Antibody side chains against a Bacteroidota host attachment protein

The surface this antibody Fv covers is built from strands, a loop that joins them, and a neighbouring helix, with hydrophobic side chains lying among charged and polar ones. It belongs to a host attachment protein from Bacteroidota, shown here as what may be a single domain.

Target sequence: MEKYTNNKEYIGIWLDHSEAHFIRPYIDQGIINTIHSSLESRQRIPGEAADGTRVGKYHSTNNEYTKHQLQQNQIHAFYKQIAEALLSYTDIFIFGPTTAREELENYLLGEMKKKFENKKIRLEASDYMTKNQMVERVIDFFKAHG

Starting binder: VH: QVQLQQSGAELVKPGASVKLSCKASGYTFTKYYMYWVKQRPGQGLEWIGEISPGDGGTNFNEKFKSKATLTVDKSSSTAYMQLSSLTSEDSAVYYCTRLAGNGYWGQGTLVTVSA VL: DIQMTQSPASLSVSVGETVTITCRASENIHNFLAWYQQKQGKSPQLLVYAASELADGVPSRFSGSGSGTQYSLKINSLQSEDFGSYYCQHIRKQPFTFGGGTKLEIK

Computed backbone of the complex, before any changes:
């Protein structure tokens, strides 16, 4: 009887700017962790006018700068938390409907390059999907590209 | 309906080996790892290890690496765990499970090691 | 290996009380934590995954919380069917070790 030991650690990550779902293929339930951003995503309604920043005394330049800085810090903290959770994996599949997937890859291969440069990282654009669809996509991805 | 049906209770002597089975149904057997968990009477749960039914790859808790052997038979959708060189410390209920899944645990197999 | 220290080992409580069970991990497990309930003579059942997400069909009186190395399961307004044993488990990296368990008994 031959024993086969696999040292690969597979993970799929579906994310947008609100949350990241960690999906280990071949595990019941599929989603083994979720990291939530403190940055709230707003879904746009079809036909809604393009948002501009409000102009007026209440929205001074300092207030707008402070809001942007808090959002940048929140996004950075979100990606940092995800990156730390990813350190134990060798093969990472990143997908999702927003630019967050590319922003995360840039963070991993930029700010954490030494920790991630030898990991296999693959990206795919997706629509918003159910948790069951996320799990099935991760299973299918690693079966096809394993 | 997902089911994990485990083999019946075992009464064995010290130094012997035993092979426990876990027959899976209601899902694609090769899509999900099978995990094994030990529970001694009145005590907690210990993760033993996992097997990928697709390629037979295994990972073990180091404590069990020399004690347990995990295999699968894809044609019968059955996972197996062999326990070797049995001692009284191996007397326990052993579960197969798809881990983190709602209601996807086997019913357990009691192994009693007695002189 | 990541060690899980669960406390208390047992509790004697009455129906209607609120209880908190804690697990401490020996290193950051990044919310890769599950909670299980095991009733006498039964297999364990998943209550919480991802530290705070309720499994399907679990009553809202159960809640999970925590981060880093410190995690808790809270049961508000205990019901008679809640007595049994509770276990945490990390699934951060192998081996996926369990806490020592908490036996919840009727006072």
């Amino acid at each position: 009887m031959e024993k086969y030991t696999n040292n690969k650690e597979y993970i799929g990550i579906w994310l947008d700017h609100s949350e990241a779902h960690f999906i280990r293929p071949y595990i019941d339930q599929g989603i083994i962790n979720t990291i939530h951003s403190s940055l709230e995503s707003r879904q746009r309604i079809p036909g809604e006018a393009a948002d501009g920043t409000r102009v007026g005394k209440y929205h001074s330049t300092n207030n707008e700068y402070t809001k942007h800085q808090l959002q940048q810090n929140q996004i950075h903290a979100f990606y940092k938390q995800i990156a730390e959770a990813l350190l134990s994996y060798t093969d990472i599949f990143i997908f999702g409907p927003t630019t967050a997937r590319e922003e995360l890859e840039n963070y991993l291969l930029g700010e954490m390059k030494k920790k991630f440069e030898n990991k296999k990282i693959r990206l795919e654009a997706s629509d918003y999907m159910t948790k069951n669809q996320m799990v099935e996509r991760v299973i299918d991805f690693f079966k096809a590209h394993g | 309906q997902v089911q994990l049906q485990q083999s019946g209770a075992e009464l064995v002597k010290p130094g012997a080996s035993v092979k426990l089975s876990c027959k899976a149904s209601g899902y694609t057997f090769t899509k999900y790892y099978m995990y094994w968990v030990k529970q001694r009477p009145g005590q907690g749960l210990e993760w033993i290890g996992e097997i990928s039914p697709g390629d037979g790859g295994t990972n073990f808790n180091e404590k069990f690496k020399s004690k347990a052997t995990l295999t699968v038979d894809k044609s019968s959708s059955t996972a197996y765990m062999q326990l070797s060189s049995l001692t009284s410390e191996d007397s326990a209920v052993y579960y197969c499970t798809r881990l983190a899944g709602n209601g996807y645990w086997g019913q357990g197999t009691l192994v009693t090691v007695s002189a | 290996d990541i060690q899980m220290t669960q406390s208390p080992a047992s509790l004697s409580v009455s129906v209607g009380e609120t209880v908190t069970i804690t697990c401490r991990a020996s290193e950051n497990i990044h919310n890769f934590l599950a909670w299980y309930q095991q009733k006498q003579g039964k297999s364990p059942q998943l209550l919480v995954y991802a530290a705070s997400e309720l499994a399907d069909g679990v009553p809202s009186r159960f809640s999970g919380s925590g981060s880093g190395t410190q995690y808790s399961l809270k049961i508000n307004s205990l019901q008679s069917e809640d007595f049994g044993s509770y276990y945490c488990q990390h699934i951060r990296k192998q081996p996926f070790t369990f806490g020592g368990g908490t036996k919840l008994e009727i006072k």

Binder residues are marked VH or VL, and numbering runs sequentially along each chain. All structures and binding effects here are model predictions, so experiments might show something different. Each variant is made from the template, the best design so far, and compared with it.

Problem. VH G101D puts an acidic side chain into CDR-H3. How does the variant fare?

Solution. The modelled interface deteriorates. VH G101 only grazes target D28, and the variant has no reliable pose. Repulsion between the aspartates is a plausible cause, as is the loss of glycine's backbone freedom. The starting design remains the template.

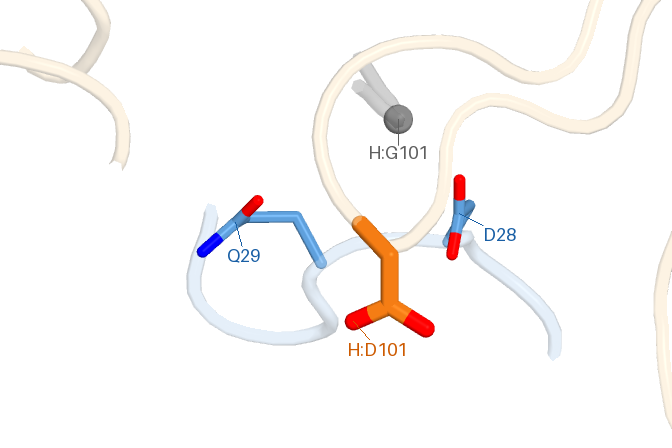
VH G101D near target D28 and Q29, with the old residue gray, the new one orange and the target blue. The close-ups each come from a single predicted structure, whose polar contacts are dashed; the text goes by what most predictions agree on, which may be fewer bonds.

Problem. What follows from VL A50L/R92F, which places large hydrophobic groups in CDR-L2 and CDR-L3?

Solution. By the model, this variant is less likely to bind, and it is dropped. VL A50 rests against target N33, while VL R92 lies on target A85 and hydrogen bonds to the backbone of E84 and A85. Phenylalanine cannot supply those bonds, and leucine may crowd its site. With the placement uncertain, neither swap can be singled out.

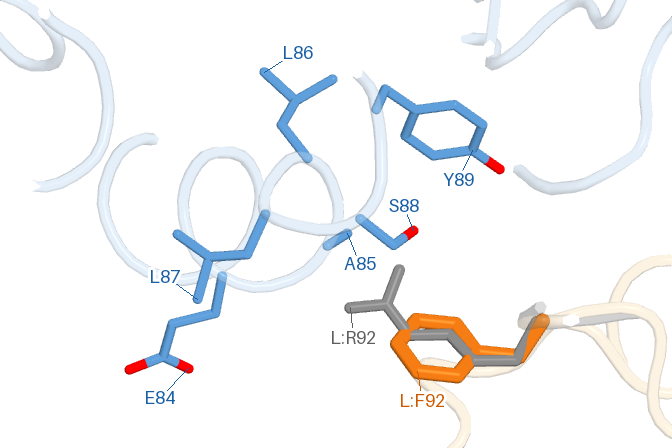
VL R92F beside the target stretch from E84 to Y89.

Problem. VH T30L/R98I makes CDR-H1 and CDR-H3 less polar. What happens?

Solution. The predicted interface worsens, so the template stays. VH T30 merely brushes target Y26 and K143, but VH R98 packs against target D28 and forms a salt bridge with it. Losing that charge pair is the likelier cause, although the variant yields no dependable structure to check.

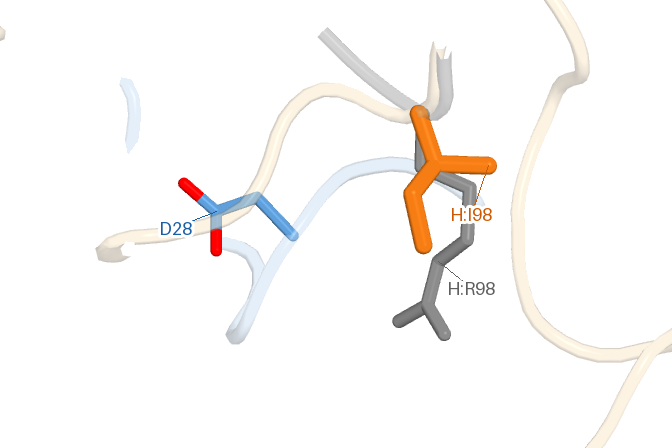
VH R98I with target D28.

Problem. How does VH Y33R, trading a ring for a positive charge in CDR-H1, affect the design?

Solution. Binding becomes less likely in the model, and tyrosine is kept. VH Y33 lies against target R24 and Y26 and shares a backbone hydrogen bond with Y26. The variant cannot be placed with confidence. Arginine may give up the ring's packing while bringing a like charge toward target R24.

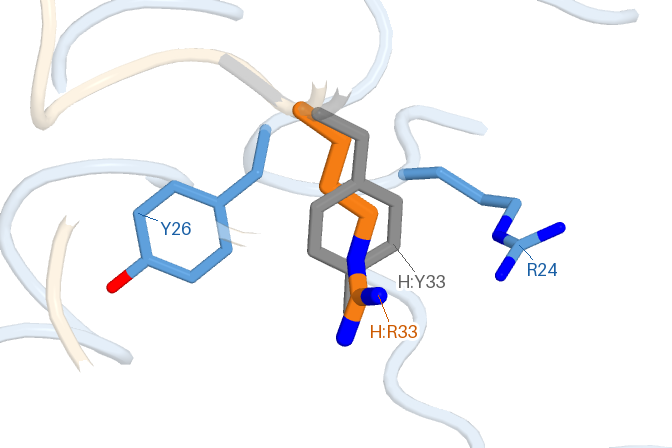
VH Y33R with target R24 and Y26.

Problem. VH Y35S/G57L shrinks a CDR-H1 residue and enlarges one in CDR-H2. What is the result?

Solution. The modelled interface deteriorates, and both swaps are discarded. VH Y35 hydrogen bonds to target R24, and VH G57 skims target Y4. Serine is probably too short to keep the bond, and leucine may not fit where glycine does, but no trustworthy pose emerges to settle it.

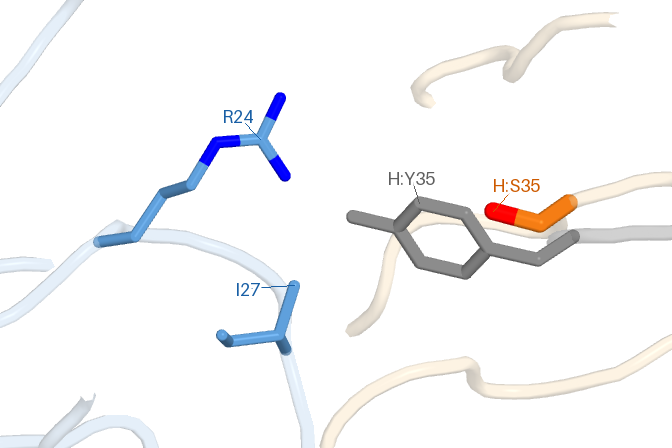
VH Y35S with target R24 and I27.

Problem. What do the adjacent CDR-L1 swaps VL N31R/F32I do?

Solution. They make predicted binding less likely, leaving the template unchanged. VL N31 hardly meets target I32 and N33, whereas VL F32 nestles against target F22, I32, N33 and A85. The new pose is uncertain. A branched isoleucine may fail to span strand and helix as the ring does, though the added arginine could also contribute.

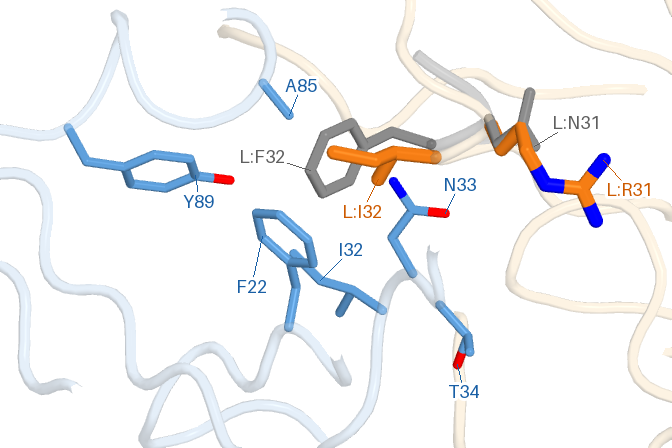
VL N31R/F32I with target F22, I32, N33, T34, A85 and Y89.

Problem. VH A100L lengthens a hydrophobic side chain in CDR-H3. How does the interface respond?

Solution. The modelled interface improves greatly, and this variant becomes the template. Alanine scarcely reaches target I27 and Q29, while leucine packs against both, probably filling space along the loop and burying nonpolar surface. Elsewhere, VL Y49 gains a hydrogen bond to target Q29, and packing is lost between VH K31 and target I139 and between VL A50 and target N33.

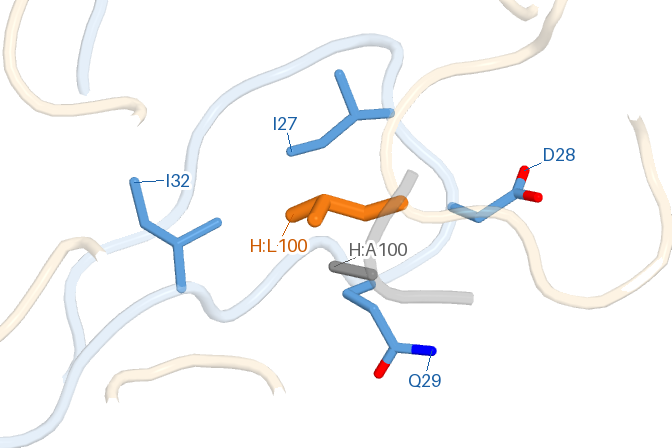
VH A100L with target I27, D28, Q29 and I32.

Problem. What is the effect of VH R98Y, which puts an aromatic ring at the base of CDR-H3?

Solution. The variant is far less likely to bind, by the model, and is set aside. The salt bridge and packing with target D28 dwindle to a glancing contact. VH L99 now meets D28 and VL A50 regains target N33, but VH L100 loses target I27. This lone swap suggests that a neutral ring cannot replace arginine's charge pairing.

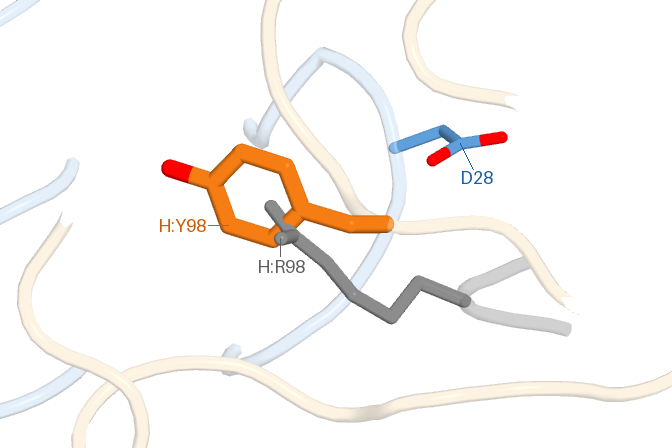
VH R98Y with target D28.

Problem. VH L99G removes a CDR-H3 side chain, and VL Y49R adds a charge to the framework. How do they fare together?

Solution. The predicted interface deteriorates sharply, and neither is kept. VH L99 has only marginal contact with target I27, and glycine makes no stable contact. VL Y49 packs against and hydrogen bonds to target Q29, whereas arginine just brushes target I31. Losing the hold on Q29 may matter, and glycine may also loosen CDR-H3.

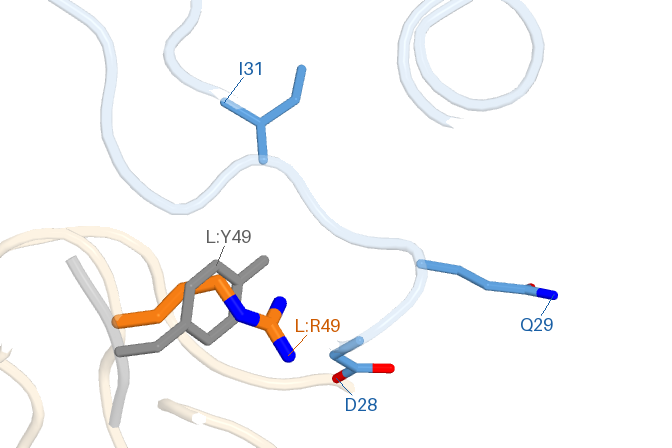
VL Y49R with target D28, Q29 and I31.

Problem. VH S52R brings a long, charged side chain to CDR-H2. What changes?

Solution. Predicted binding is about the same, so the template keeps serine. Serine has no lasting contact with the target, while arginine reaches target Y26 and packs against it. An added contact need not bring a benefit, perhaps because fixing a flexible side chain in place has its own cost.

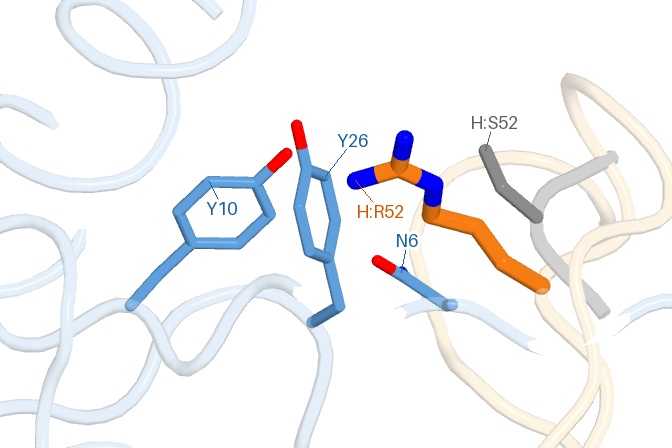
VH S52R with target N6, Y10 and Y26.

Problem. What happens when VH R98L and VL I91V shorten side chains in CDR-H3 and CDR-L3?

Solution. The model finds binding much less likely, and the template stands. Leucine loses the salt bridge and packing with target D28, and valine retains only a faint contact with target I32. VH L100 picks up I32, but VH T58 and N59 lose hydrogen bonds to the target backbone at Y4 and N6. The result fits the earlier losses of VH R98, though valine may share the blame.

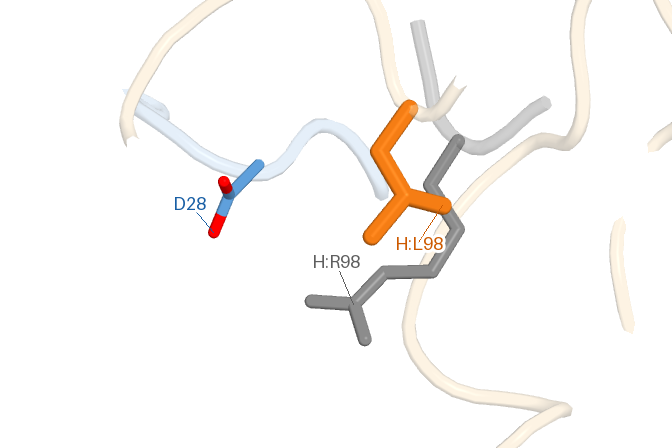
VH R98L with target D28.

Problem. VH T58V removes a hydroxyl in CDR-H2, and VL R92P introduces proline into CDR-L3. What does the model make of them?

Solution. The modelled interface becomes far poorer, and the pair is rejected. In the template, VH T58 hydrogen bonds to the target backbone at Y4 and N6. VL R92 holds the backbone of target E84 and A85 and has a backbone hydrogen bond to target S88. Valine lacks a polar group, while proline lacks both arginine's donors and a backbone NH. Either could explain why no convincing pose is found.

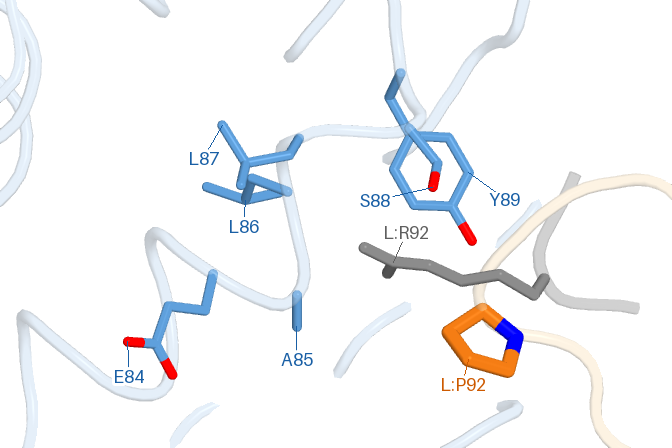
VL R92P beside target residues E84 to Y89.

Problem. How does the design take VH Y32W/L99Y, with bulkier residues in CDR-H1 and CDR-H3?

Solution. It is less likely to bind, by the model, and the swaps are left behind. VH Y32 packs against target I27 and D28, whereas tryptophan lies on Y26 and I27. The new VH Y99 meets I27 more fully than leucine does, and VH Y35 gains a bond to target R24. However, VH L100 loses I27 and VH N59 loses its bond to the target N6 backbone. The larger rings may displace better contacts than they create.

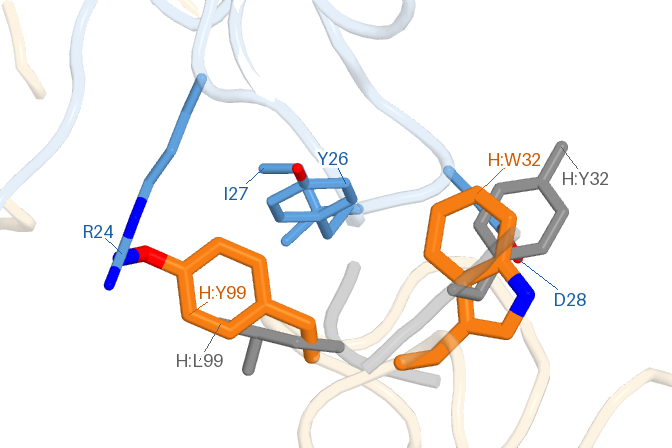
VH Y32W/L99Y with target R24, Y26, I27 and D28.

Problem. VL I91Y gives CDR-L3 a ring bearing a hydroxyl. What is the outcome?

Solution. The modelled interface improves, and the swap joins VH A100L in the template. Like isoleucine, tyrosine packs against target I32, but it also hydrogen bonds to that residue's backbone. VH L100 gains packing with I32 as well. Tyrosine seems to suit a strand that offers both a hydrophobic side chain and an accessible backbone group.

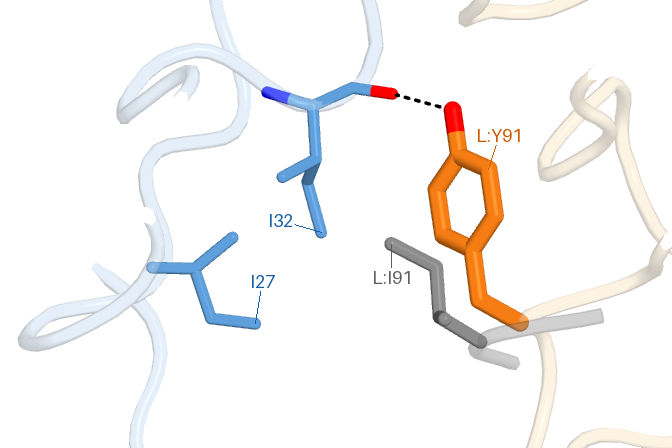
VL I91Y with target I27 and I32.

Problem. What does VH L100T, a smaller and more polar residue in CDR-H3, do?

Solution. Predicted binding becomes far less likely, so leucine stays. VH L100 lies against target I27, Q29 and I32 and makes a backbone hydrogen bond to Q29. The threonine variant has no well-defined placement. It probably lacks the reach and nonpolar surface to cover this patch.

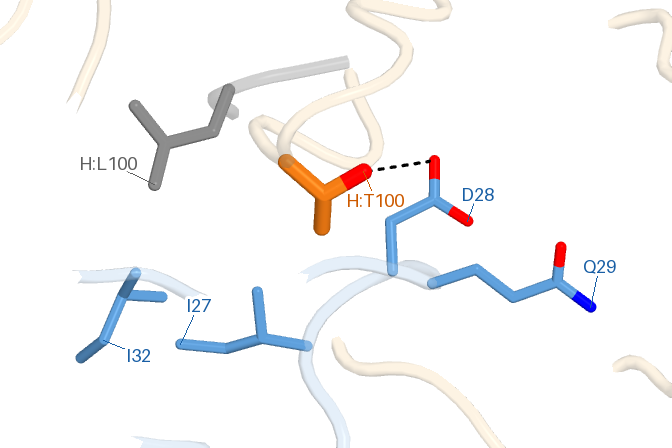
VH L100T with target I27, D28, Q29 and I32.

Problem. VH L100I keeps the size of that side chain but moves its branch. How does it compare?

Solution. The modelled interface deteriorates, though less than with threonine, and leucine is again retained. Isoleucine keeps target I27 but loses the packing with Q29 and I32 and the backbone bond. A new hydrogen bond from VH N102 to target Q29 does not make up the difference. Shape appears to count alongside hydrophobicity.

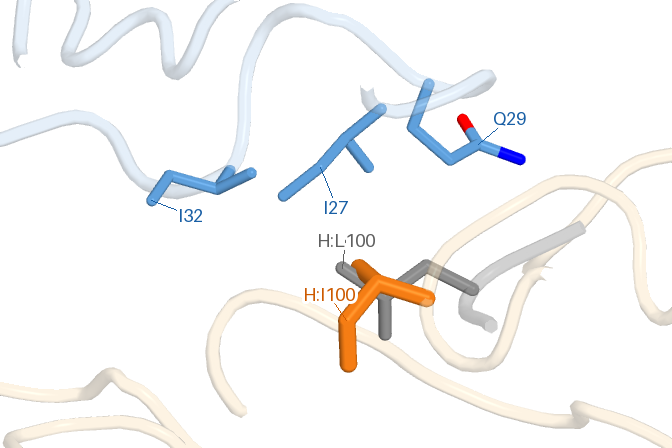
VH L100I with target I27, Q29 and I32.

Problem. VH K31R and VL Q94R place arginines in CDR-H1 and CDR-L3. What follows?

Solution. The variant is more likely to bind, by the model, and both swaps are carried forward. VH K31 only skims target Y26 and E136, whereas VH R31 forms a backbone-to-backbone hydrogen bond with target D28. VL Q94 grazes target R24, and VL R94 sits close to that like charge, which would normally be unfavorable. A backbone bond does not require arginine, so these contacts do not fully explain the gain, and neither swap can claim it alone.

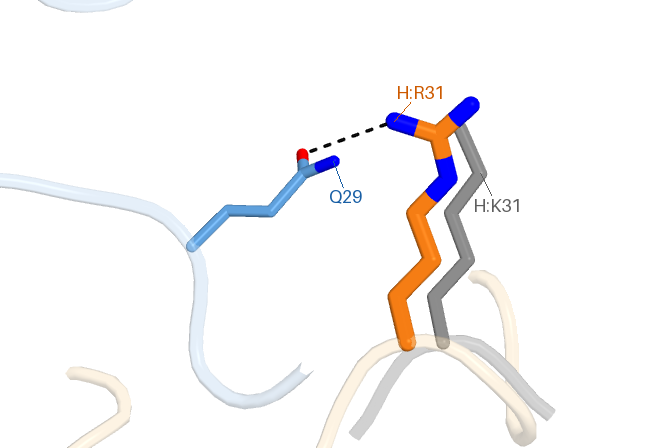
VH K31R with target Q29.

The best design overall carries VH K31R/A100L and VL I91Y/Q94R. Its interface is confidently predicted and greatly improved over the starting model.

Final binder: VH: QVQLQQSGAELVKPGASVKLSCKASGYTFTRYYMYWVKQRPGQGLEWIGEISPGDGGTNFNEKFKSKATLTVDKSSSTAYMQLSSLTSEDSAVYYCTRLLGNGYWGQGTLVTVSA VL: DIQMTQSPASLSVSVGETVTITCRASENIHNFLAWYQQKQGKSPQLLVYAASELADGVPSRFSGSGSGTQYSLKINSLQSEDFGSYYCQHYRKRPFTFGGGTKLEIK

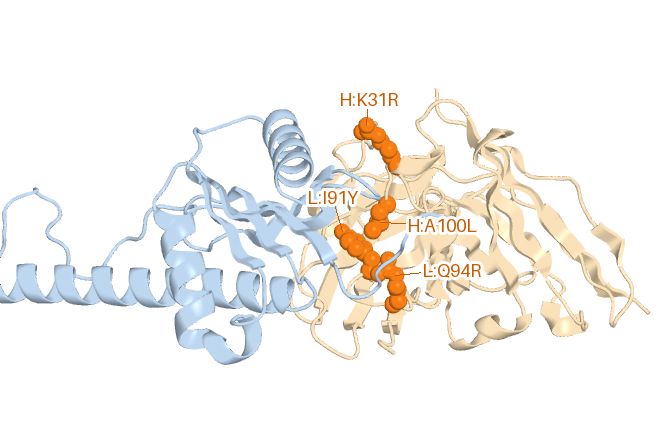
The whole final complex, with the target pale blue, the binder pale orange and the side chains that differ from the start as orange spheres.

On the target's strand and helix, the predictions favor aromatic packing combined with hydrogen bonds to the backbone. VL Y91 supplies both at target I32, VL F32 covers I32, N33 and A85, and VL H30 links N33 with E84 and A85. VL R92 bonds to the backbone of target E84 and A85, VL N31 bonds to that of T34, and VL E53 forms a salt bridge with K131. Of these binder positions, only VL 91 is tested by a lone swap.

At the target loop from I27 to Q29, the predictions favor leucine at VH 100, arginine at VH 98 and tyrosine at VH 33. The final model appears to seat VH differently: VH R31, Y32, Y33 and Y35 gather around target D28, while VH R98 and L100 are no longer among the main contacts. Support for those two therefore comes from the earlier templates.

The predictions argue against neutral residues at VH 98, small or beta-branched ones at VH 100, aspartate at VH 101 and arginine at VH 33. Less firmly, since the swaps come in pairs, they favor keeping the rings at VH 35, VL 32 and VL 49, keeping arginine at VL 92, and avoiding added bulk at VH 32 and 99 together.